# Fitting an antibody to the helical face of a glycosyl transferase

The antibody fragment studied here covered a mostly helical surface, and the nearby N-terminus, of a glycosyl transferase from Eubacteriales (the sequence may represent just one domain). All structures and effects on binding were predicted by a model, with nothing measured in the laboratory.

Target: MQIKLFHKSQKELANAINTVIDQYYNDEIDEVVLKRLIFSLVKNNESKVFKDKNFTTIIKQRCGKRRLELLEKIIINEDRRCDQ

Starting antibody: VH: QVQLVQSGAEVKKPGSSVKVSCKASGGSDDLFLDSWVRQAPGQGLEWMGWIDTIEGIANYAQKFQGRVIITADESSNTAYMELNSLKSEDTAVYYCAKVLILLDLSPGWNVVLMFYIWGQGTMVTVSS VL: DIVLTQTPLSLPVSLGDQASISCRSSQSLVNSNGNKFLHWYLQKPGQSPKLLIYKGSNRASGVPDRFSGSGSGTDFTLKISRVEAEDLGVYFCSQQLKKTQFTFGAGTKLELK

Predicted structure:
């Protein structure tokens, strides 16, 4: 997988997350690709995504409510799989 | 470098099933998508579907939906493709391939998906 | 399904010739951001396919610069500036556009005259 897994800034990371989510909503990628990319981006940039179990201000501002809801759903489903 | 080794050739009767294995060795932590592509003799390539080998989530080509089952055994680094209700038209070489996902940062961002590392192929012959 | 039509199906050449292979799509392979979802693979005799060109024009790692890809919309071209013996085989175009439901062209066999 030749994804840029480490991003220099929260702005770049937010743009990556938004692009993946928007491509999913535009039917350019399927749910398998969506989940894999979101999981990889979040896992490799956790400190840029979260502060004290909440989304960082930059992620909240740039992703917007609708994309954040999908992001949370993906993250919650992954946590349930790991707990099983 | 990752290598994919597939199970051996098979001869099957119409109406039966075949299950082809694909074992990965020399693995990379970032090659989680196993894809299956077939090639009938003298013909082009057909994508059949893929699986995320960590999450166990599969997606199938519309043509094969309902006839193909793709699974993975993470403990043995082996993926499987099972094709049911075989017909003579299913005679082909079946390849597994690792998918490379590129997230290009060029203006507009793209997710690009490419069949990067291929197994040696498994000939499946369906004849009465 | 998105249909890819390759021409020619057979391309006889002499070593050192320039070769040109066309791939035409039933739908545009360019998304709203201008990104091209067309790739080229080479299958040498008795071998598995290998990635050659991605996103219309980008060479995969280790691919010589005598290979070039071009085109946009529905029409794409692969060119080889000077054919070498290792270039012989079957060339396939492929697309990933609609929910990654990949389809391939029928192939173009590059062979010696």
């Amino acid at each position: 997988m030749q994804i840029k897994l480490f991003h220099k800034s929260q702005k770049e990371l937010a743009n990556a997350i938004n692009t993946v989510i928007d491509q999913y909503y535009n039917d350019e990628i399927d749910e398998v690709v969506l989940k894999r990319l979101i999981f990889s981006l979040v896992k490799n940039n956790e400190s840029k995504v979260f502060k004290d179990k909440n989304f960082t201000t930059i992620i909240k501002q740039r992703c917007g409510k609708r994309r954040l809801e999908l992001l949370e759903k993906i993250i919650i489903n992954e946590d349930r799989r790991c707990d099983q | 470098q990752v290598q994919l080794v597939q199970s051996g050739a098979e001869v099957k009767k119409p109406g039966s099933s075949v299950k082809v294995s694909c074992k990965a060795s020399g693995g990379s932590d970032d090659l989680f998508l196993d894809s299956w592509v077939r090639q009938a003799p003298g013909q082009g390539l057909e994508w059949m579907g893929w699986i995320d080998t960590i999450e166990g989530i599969a997606n199938y080509a519309q043509k094969f939906q309902g006839r193909v089952i793709i699974t993975a055994d993470e403990s043995s680094n082996t993926a499987y493709m099972e094709l049911n209700s075989l017909k003579s038209e299913d005679t082909a070489v079946y390849y597994c391939a690792k998918v490379l996902i590129l997230l290009d940062l060029s203006p507009g961002w793209n997710v690009v998906l490419m069949f990067y590392i291929w197994g040696q192929g498994t000939m499946v012959t369906v004849s009465s | 399904d998105i249909v890819l039509t390759q021409t020619p199906l057979s391309l006889p050449v002499s070593l050192g010739d320039q070769a040109s292979i066309s791939c035409r799509s039933s739908q545009s392979l360019v998304n709203s951001n201008g990104n091209k979802f067309l790739h080229w693979y080479l299958q040498k005799p008795g071998q598995s396919p290998k990635l050659l060109i991605y996103k219309g024009s980008n060479r995969a790692s280790g691919v010589p610069d005598r290979f070039s890809g071009s085109g946009s919309g529905t029409d794409f071209t692969l060119k080889i500036s000077r054919v070498e013996a290792e270039d012989l085989g079957v060339y396939f175009c492929s697309q990933q556009l609609k929910k990654t439901q990949f389809t391939f062209g029928a192939g173009t066999k590059l062979e010696l005259k």

Numbering runs sequentially along each chain. Initially, heavy CDR-H3 lay over a hydrophobic patch including target Ile3, Val20, Val33 and Leu37. Heavy CDR-H2 faced target Arg36, Glu78 and Arg81, while the light chain met the acidic loop around target Asp27. Each trial began from the best design so far.

## Trial 1

Heavy isoleucine 101 to aspartate was evaluated with light lysine 98 to phenylalanine, and predicted binding was far weaker than in the starting design. Heavy Ile101 had nestled against target Ile3 and Leu37, sharing a backbone hydrogen bond with Ile3; light Lys98 had only grazed target Asp27. The variant could not be placed reliably. Burying a charge is costly and may explain this, although either mutation could have contributed.

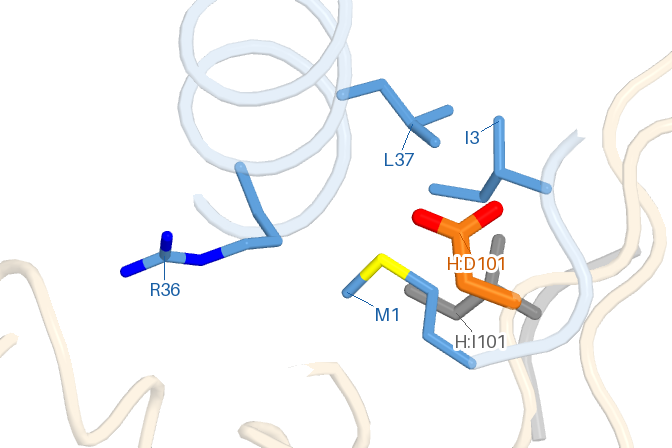
Heavy isoleucine 101 to aspartate, overlaid on the earlier pose near target Ile3 and Leu37, with the old side chain gray, the new one orange and target residues blue. In every panel, a dashed line is a polar contact in that particular model; the discussion ignores those that don't recur across predictions.

## Trial 2

With heavy isoleucine 57 to valine and heavy isoleucine 101 to glutamate, predicted binding deteriorated sharply. Heavy Ile57 had rested on target Val32, but the new contacts were uncertain. Valine is slightly smaller, whereas glutamate again brought charge to a hydrophobic site, making it the likelier culprit.

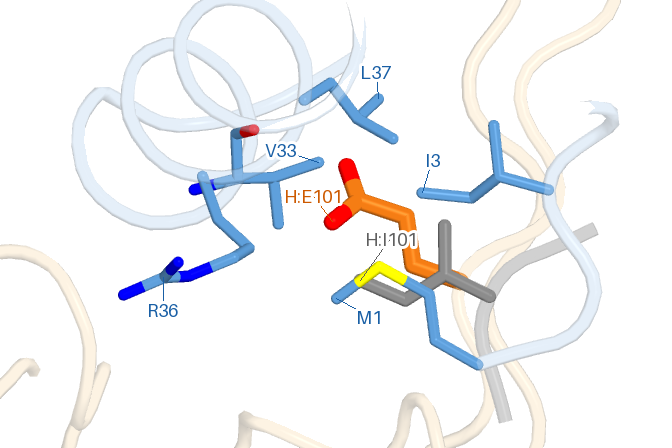
Heavy isoleucine 101 to glutamate, overlaid on the earlier pose near target Ile3 and Leu37.

## Trial 3

When heavy aspartate 52 to threonine was paired with heavy leucine 113 to phenylalanine, predicted binding went down steeply. Heavy Asp52 had formed a salt bridge with target Arg36, and heavy Leu113 had leaned on target Val33. No dependable pose emerged; lost charge pairing, added bulk or both may have been responsible.

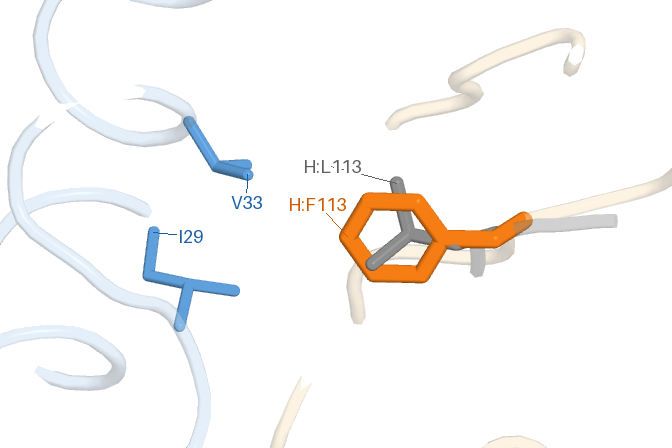
Heavy leucine 113 to phenylalanine, with target Ile29 and Val33.

## Trial 4

The heavy tryptophan 109 to proline variant roughly kept its predicted affinity. Tryptophan had spanned target Asn15, Ala16 and Thr19, while proline reached only Thr19, and heavy Ile101 stopped packing against target Ile3. The contacts did not explain this tolerance. The starting design remained the best so far.

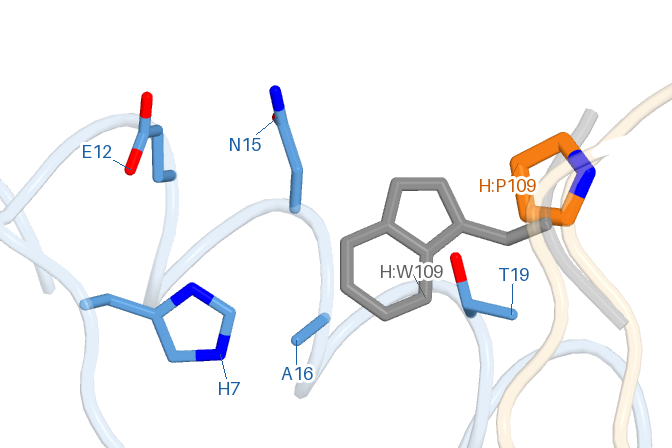
Heavy tryptophan 109 to proline, with target Asn15, Ala16 and Thr19.

## Trial 5

Heavy isoleucine 101 to aspartate plus heavy asparagine 110 to aspartate rendered the antibody less sticky in the prediction. Heavy Asn110 had merely brushed target Gln23, and the variant's position was uncertain. Aspartate at 101 had now accompanied losses with two different partners, strengthening the suspicion that it suited the hydrophobic patch poorly.

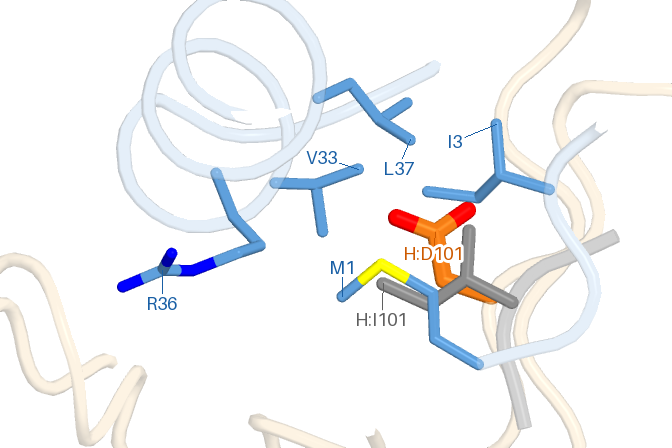
Heavy isoleucine 101 to aspartate, overlaid on the earlier pose near target Ile3 and Leu37.

## Trial 6

Heavy isoleucine 101 to threonine was evaluated alongside heavy leucine 103 to glutamate, and the antibody was predicted to bind much more weakly. Heavy Leu103 had sat against target Ala16, Val20 and Leu41. No trustworthy pose was found, plausibly because both replacements made a water-excluding surface more polar.

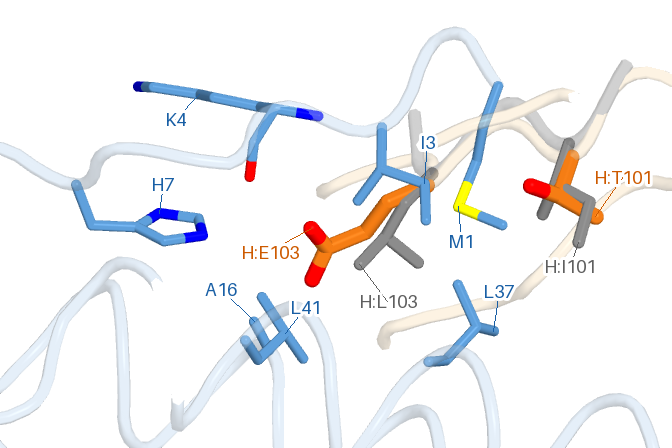
Heavy isoleucine 101 to threonine and leucine 103 to glutamate, overlaid on the earlier pose near target Ile3, Ala16, Leu37 and Leu41.

## Trial 7

With heavy isoleucine 54 to glutamate, predicted binding improved. Isoleucine had made only glancing contact with target Arg36 and Arg81. Glutamate formed a salt bridge with Arg36, while heavy Glu55 gave up its own bridge to that residue. Position 54 was apparently a good place from which to meet this positive charge. The variant became the best design so far.

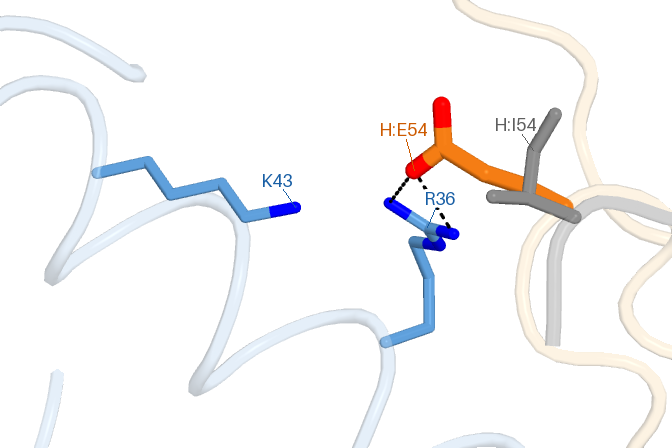
Heavy isoleucine 54 to glutamate, with target Arg36 and Lys43.

## Trial 8

When heavy leucine 103 to tryptophan joined heavy tryptophan 109 to leucine, predicted binding fell a long way. Both original residues had covered target Ala16 and Thr19, with heavy Trp109 also reaching target His7 and Asn15. The variant had no reliable pose. Since position 109 had tolerated proline, crowding at 103 seemed the likelier cause.

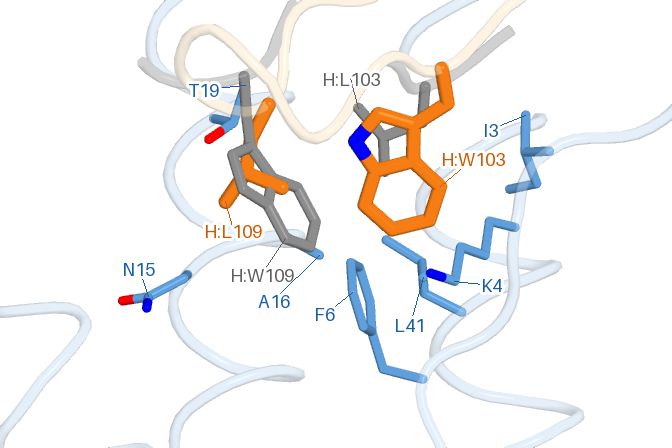
Heavy leucine 103 to tryptophan and tryptophan 109 to leucine, with target Asn15, Ala16 and Thr19.

## Trial 9

The variant combining heavy glutamate 55 to arginine with heavy isoleucine 57 to leucine gained predicted affinity. Heavy Glu55 had paired with target Arg81 and touched target Phe39. Arginine instead bridged to target Glu78, despite the like charge of Arg81 nearby. At heavy 57, packing shifted from target Val32 and Lys35 to Glu31 and Val32. With heavy Glu54 already serving target Arg36, position 55 may have been free to switch charge, but neither mutation was tested alone. Both were carried forward.

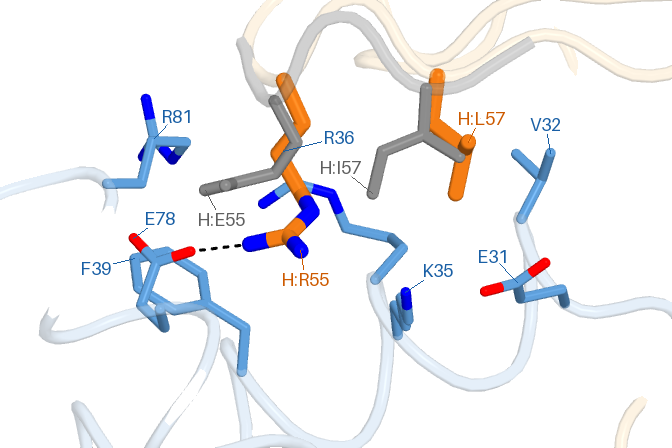
Heavy glutamate 55 to arginine and isoleucine 57 to leucine, with target Glu31, Val32, Glu78 and Arg81.

## Trial 10

Heavy leucine 57 to alanine and heavy leucine 103 to tyrosine left the modelled antibody far less sticky. Alanine lost target Glu31 and scarcely reached target Val32. Tyrosine met target Val20 instead of Ala16 and Thr19, and heavy Trp109 lost target His7, Asn15 and Ala16. One side chain may have been too small, and the other bulky enough to disturb its loop.

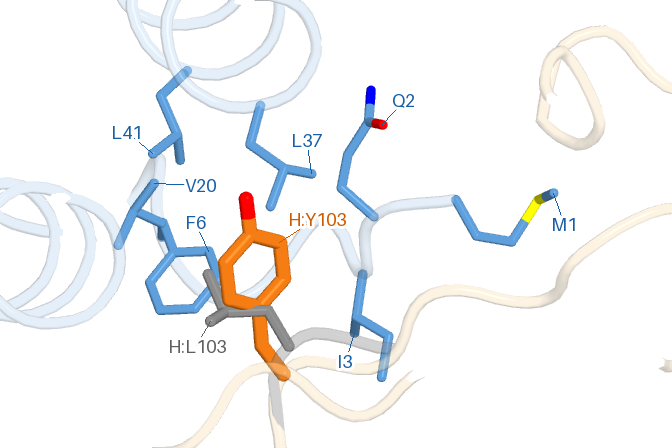
Heavy leucine 103 to tyrosine, with target Ile3, Val20 and Leu41.

## Trial 11

Heavy tryptophan 109 to proline was evaluated again, and was predicted to bind about as strongly as the best design so far. Proline kept target Thr19 but gave up His7, Asn15 and Ala16, while heavy Leu103 picked up target Ile3. Tryptophan stayed, although its broad footprint apparently added little.

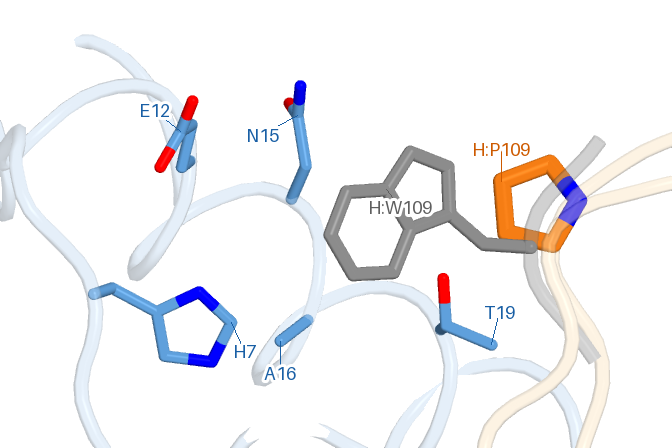
Heavy tryptophan 109 to proline, with target His7, Asn15, Ala16 and Thr19.

## Trial 12

With heavy aspartate 52 to alanine and heavy leucine 113 to phenylalanine, predicted binding deteriorated greatly. The antibody adopted a different pose: alanine grazed target Arg66 and phenylalanine lay on target Tyr24 and Tyr25, replacing the contacts with target Arg36 and Val33. As in trial 3, the two positions changed together, so their effects could not be separated.

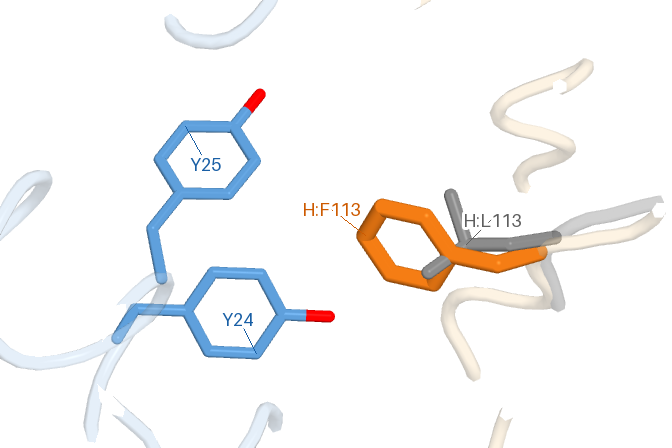
Heavy leucine 113 to phenylalanine, with target Tyr24 and Tyr25 and the earlier antibody overlaid on the new pose.

## Trial 13

When heavy leucine 57 to proline was combined with heavy isoleucine 101 to threonine, predicted binding went down. Proline lost target Glu31 and only skimmed target Val32, which also lost heavy Trp50. Threonine still packed against target Ile3 and Leu37, but without the backbone hydrogen bond. New packing of heavy Asp30 on target Ile3 and heavy Asp52 on target Arg36 apparently did not compensate.

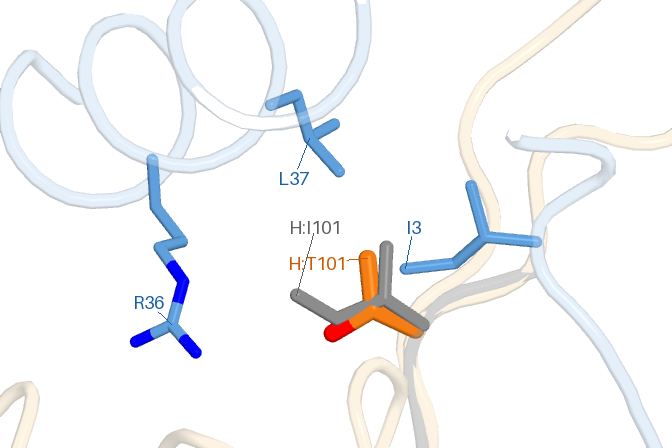
Heavy isoleucine 101 to threonine, with target Ile3 and Leu37.

## Trial 14

The variant with heavy asparagine 110 to isoleucine and light lysine 98 to arginine gained predicted affinity. Isoleucine, like asparagine, only brushed target Thr19 and Gln23. Arginine extended a faint contact with target Asp27 to Asn26 and Glu28, keeping a positive charge beside this acidic loop.

Elsewhere, heavy Ile101, Leu105 and Trp109 gained target Met1, Lys4 and Glu12, respectively, while light Thr100 lost target Ile29 and its hydrogen bond to target Asp30. The benefit may therefore have come indirectly, from loops settling differently. Both mutations were kept, their individual shares unknown.

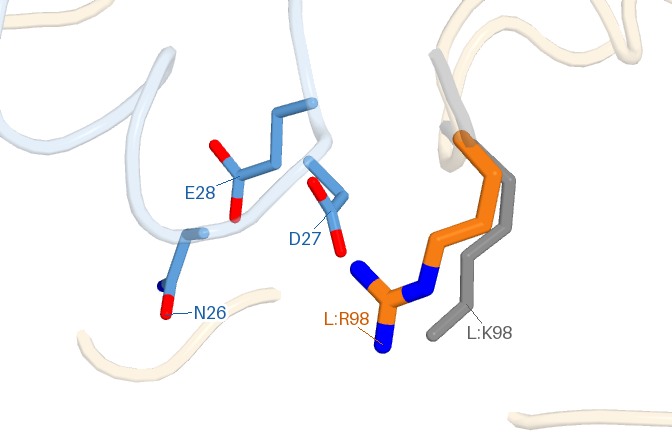
Light lysine 98 to arginine, with target Asn26, Asp27 and Glu28.

## Trial 15

Heavy isoleucine 101 to asparagine and heavy leucine 102 to phenylalanine made the antibody much less sticky in the model. By then, heavy Ile101 packed against target Met1 and Leu37 and shared a backbone hydrogen bond with target Gln2, which heavy Leu102 hardly touched. The pose became uncertain, consistent with even neutral polar groups suiting position 101 poorly.

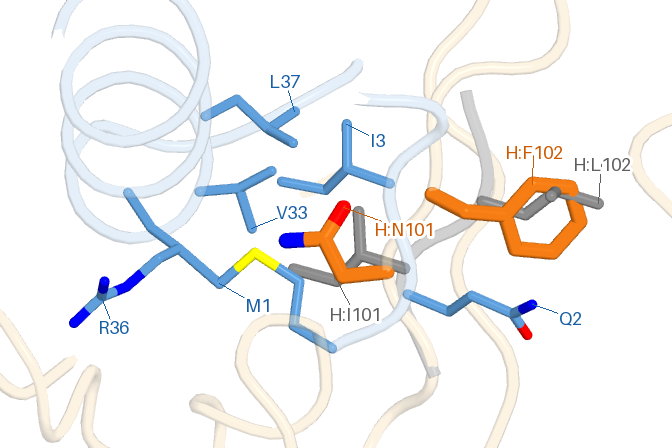
Heavy isoleucine 101 to asparagine and leucine 102 to phenylalanine, overlaid on the earlier pose near target Met1, Gln2 and Leu37.

## Trial 16

Heavy leucine 31 to aspartate was evaluated with light asparagine 31 to arginine, and predicted binding was far weaker. The original residues had only grazed target Met1 and Glu28, respectively. The variant could not be placed with confidence, and such slight contacts did not explain the loss.

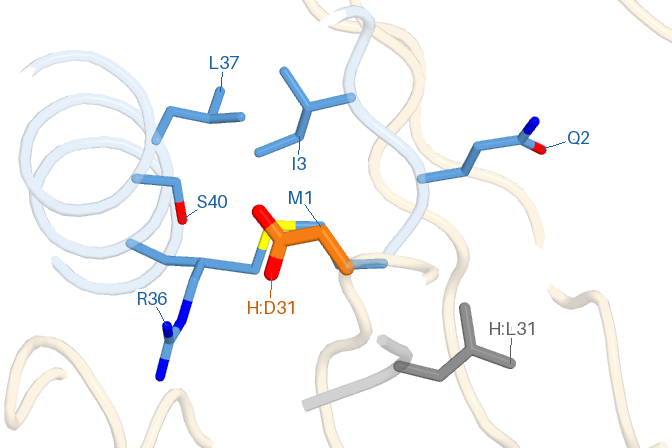
Heavy leucine 31 to aspartate, overlaid on the earlier pose near target Met1, Gln2 and Ile3.

## The final design

The best design came from trial 14 and carried heavy Glu54, Arg55, Leu57 and Ile110, plus light Arg98. It was predicted to bind far better than the starting antibody, with moderate confidence in the modelled interface.

Final antibody: VH: QVQLVQSGAEVKKPGSSVKVSCKASGGSDDLFLDSWVRQAPGQGLEWMGWIDTERGLANYAQKFQGRVIITADESSNTAYMELNSLKSEDTAVYYCAKVLILLDLSPGWIVVLMFYIWGQGTMVTVSS VL: DIVLTQTPLSLPVSLGDQASISCRSSQSLVNSNGNKFLHWYLQKPGQSPKLLIYKGSNRASGVPDRFSGSGSGTDFTLKISRVEAEDLGVYFCSQQLRKTQFTFGAGTKLELK

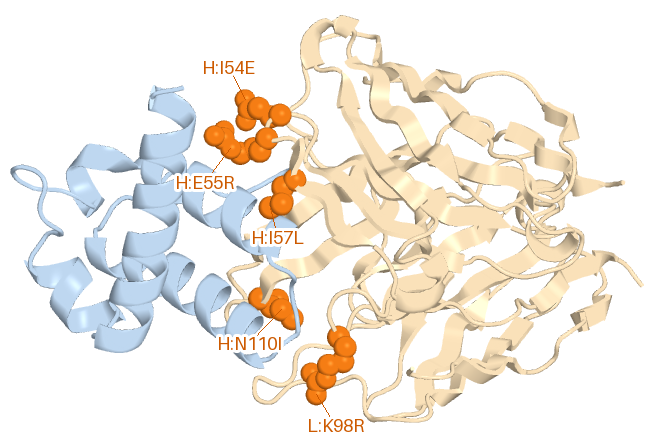
The final complex, with the target pale blue, the antibody pale orange and the mutated side chains as orange spheres.

## What this target wants

The predictions favored aliphatic side chains over the target's hydrophobic surface: heavy Ile101 against Met1 and Leu37, heavy Leu103 against Ile3, Ala16 and Thr19, heavy Leu113 against Val33, and heavy Leu57 against Val32. Heavy Val111 also packed here, though it was never varied. Heavy 109 accepted either tryptophan or proline.

Around that core, they favored complementary charges: heavy Asp52 and Glu54 for target Arg36, heavy Arg55 for target Glu78, and light Lys99 and Arg98 by target Asp27. Heavy Trp50 and Asn59, also unvaried, hydrogen-bonded to target Asp30.

The predictions argued against polar or charged residues at heavy 101, acidic or aromatic ones at heavy 103, smaller ones at heavy 57, and losing heavy Asp52 while enlarging heavy 113. All these warnings came from paired mutations, so they are firmest where the pattern recurred most, at heavy 101.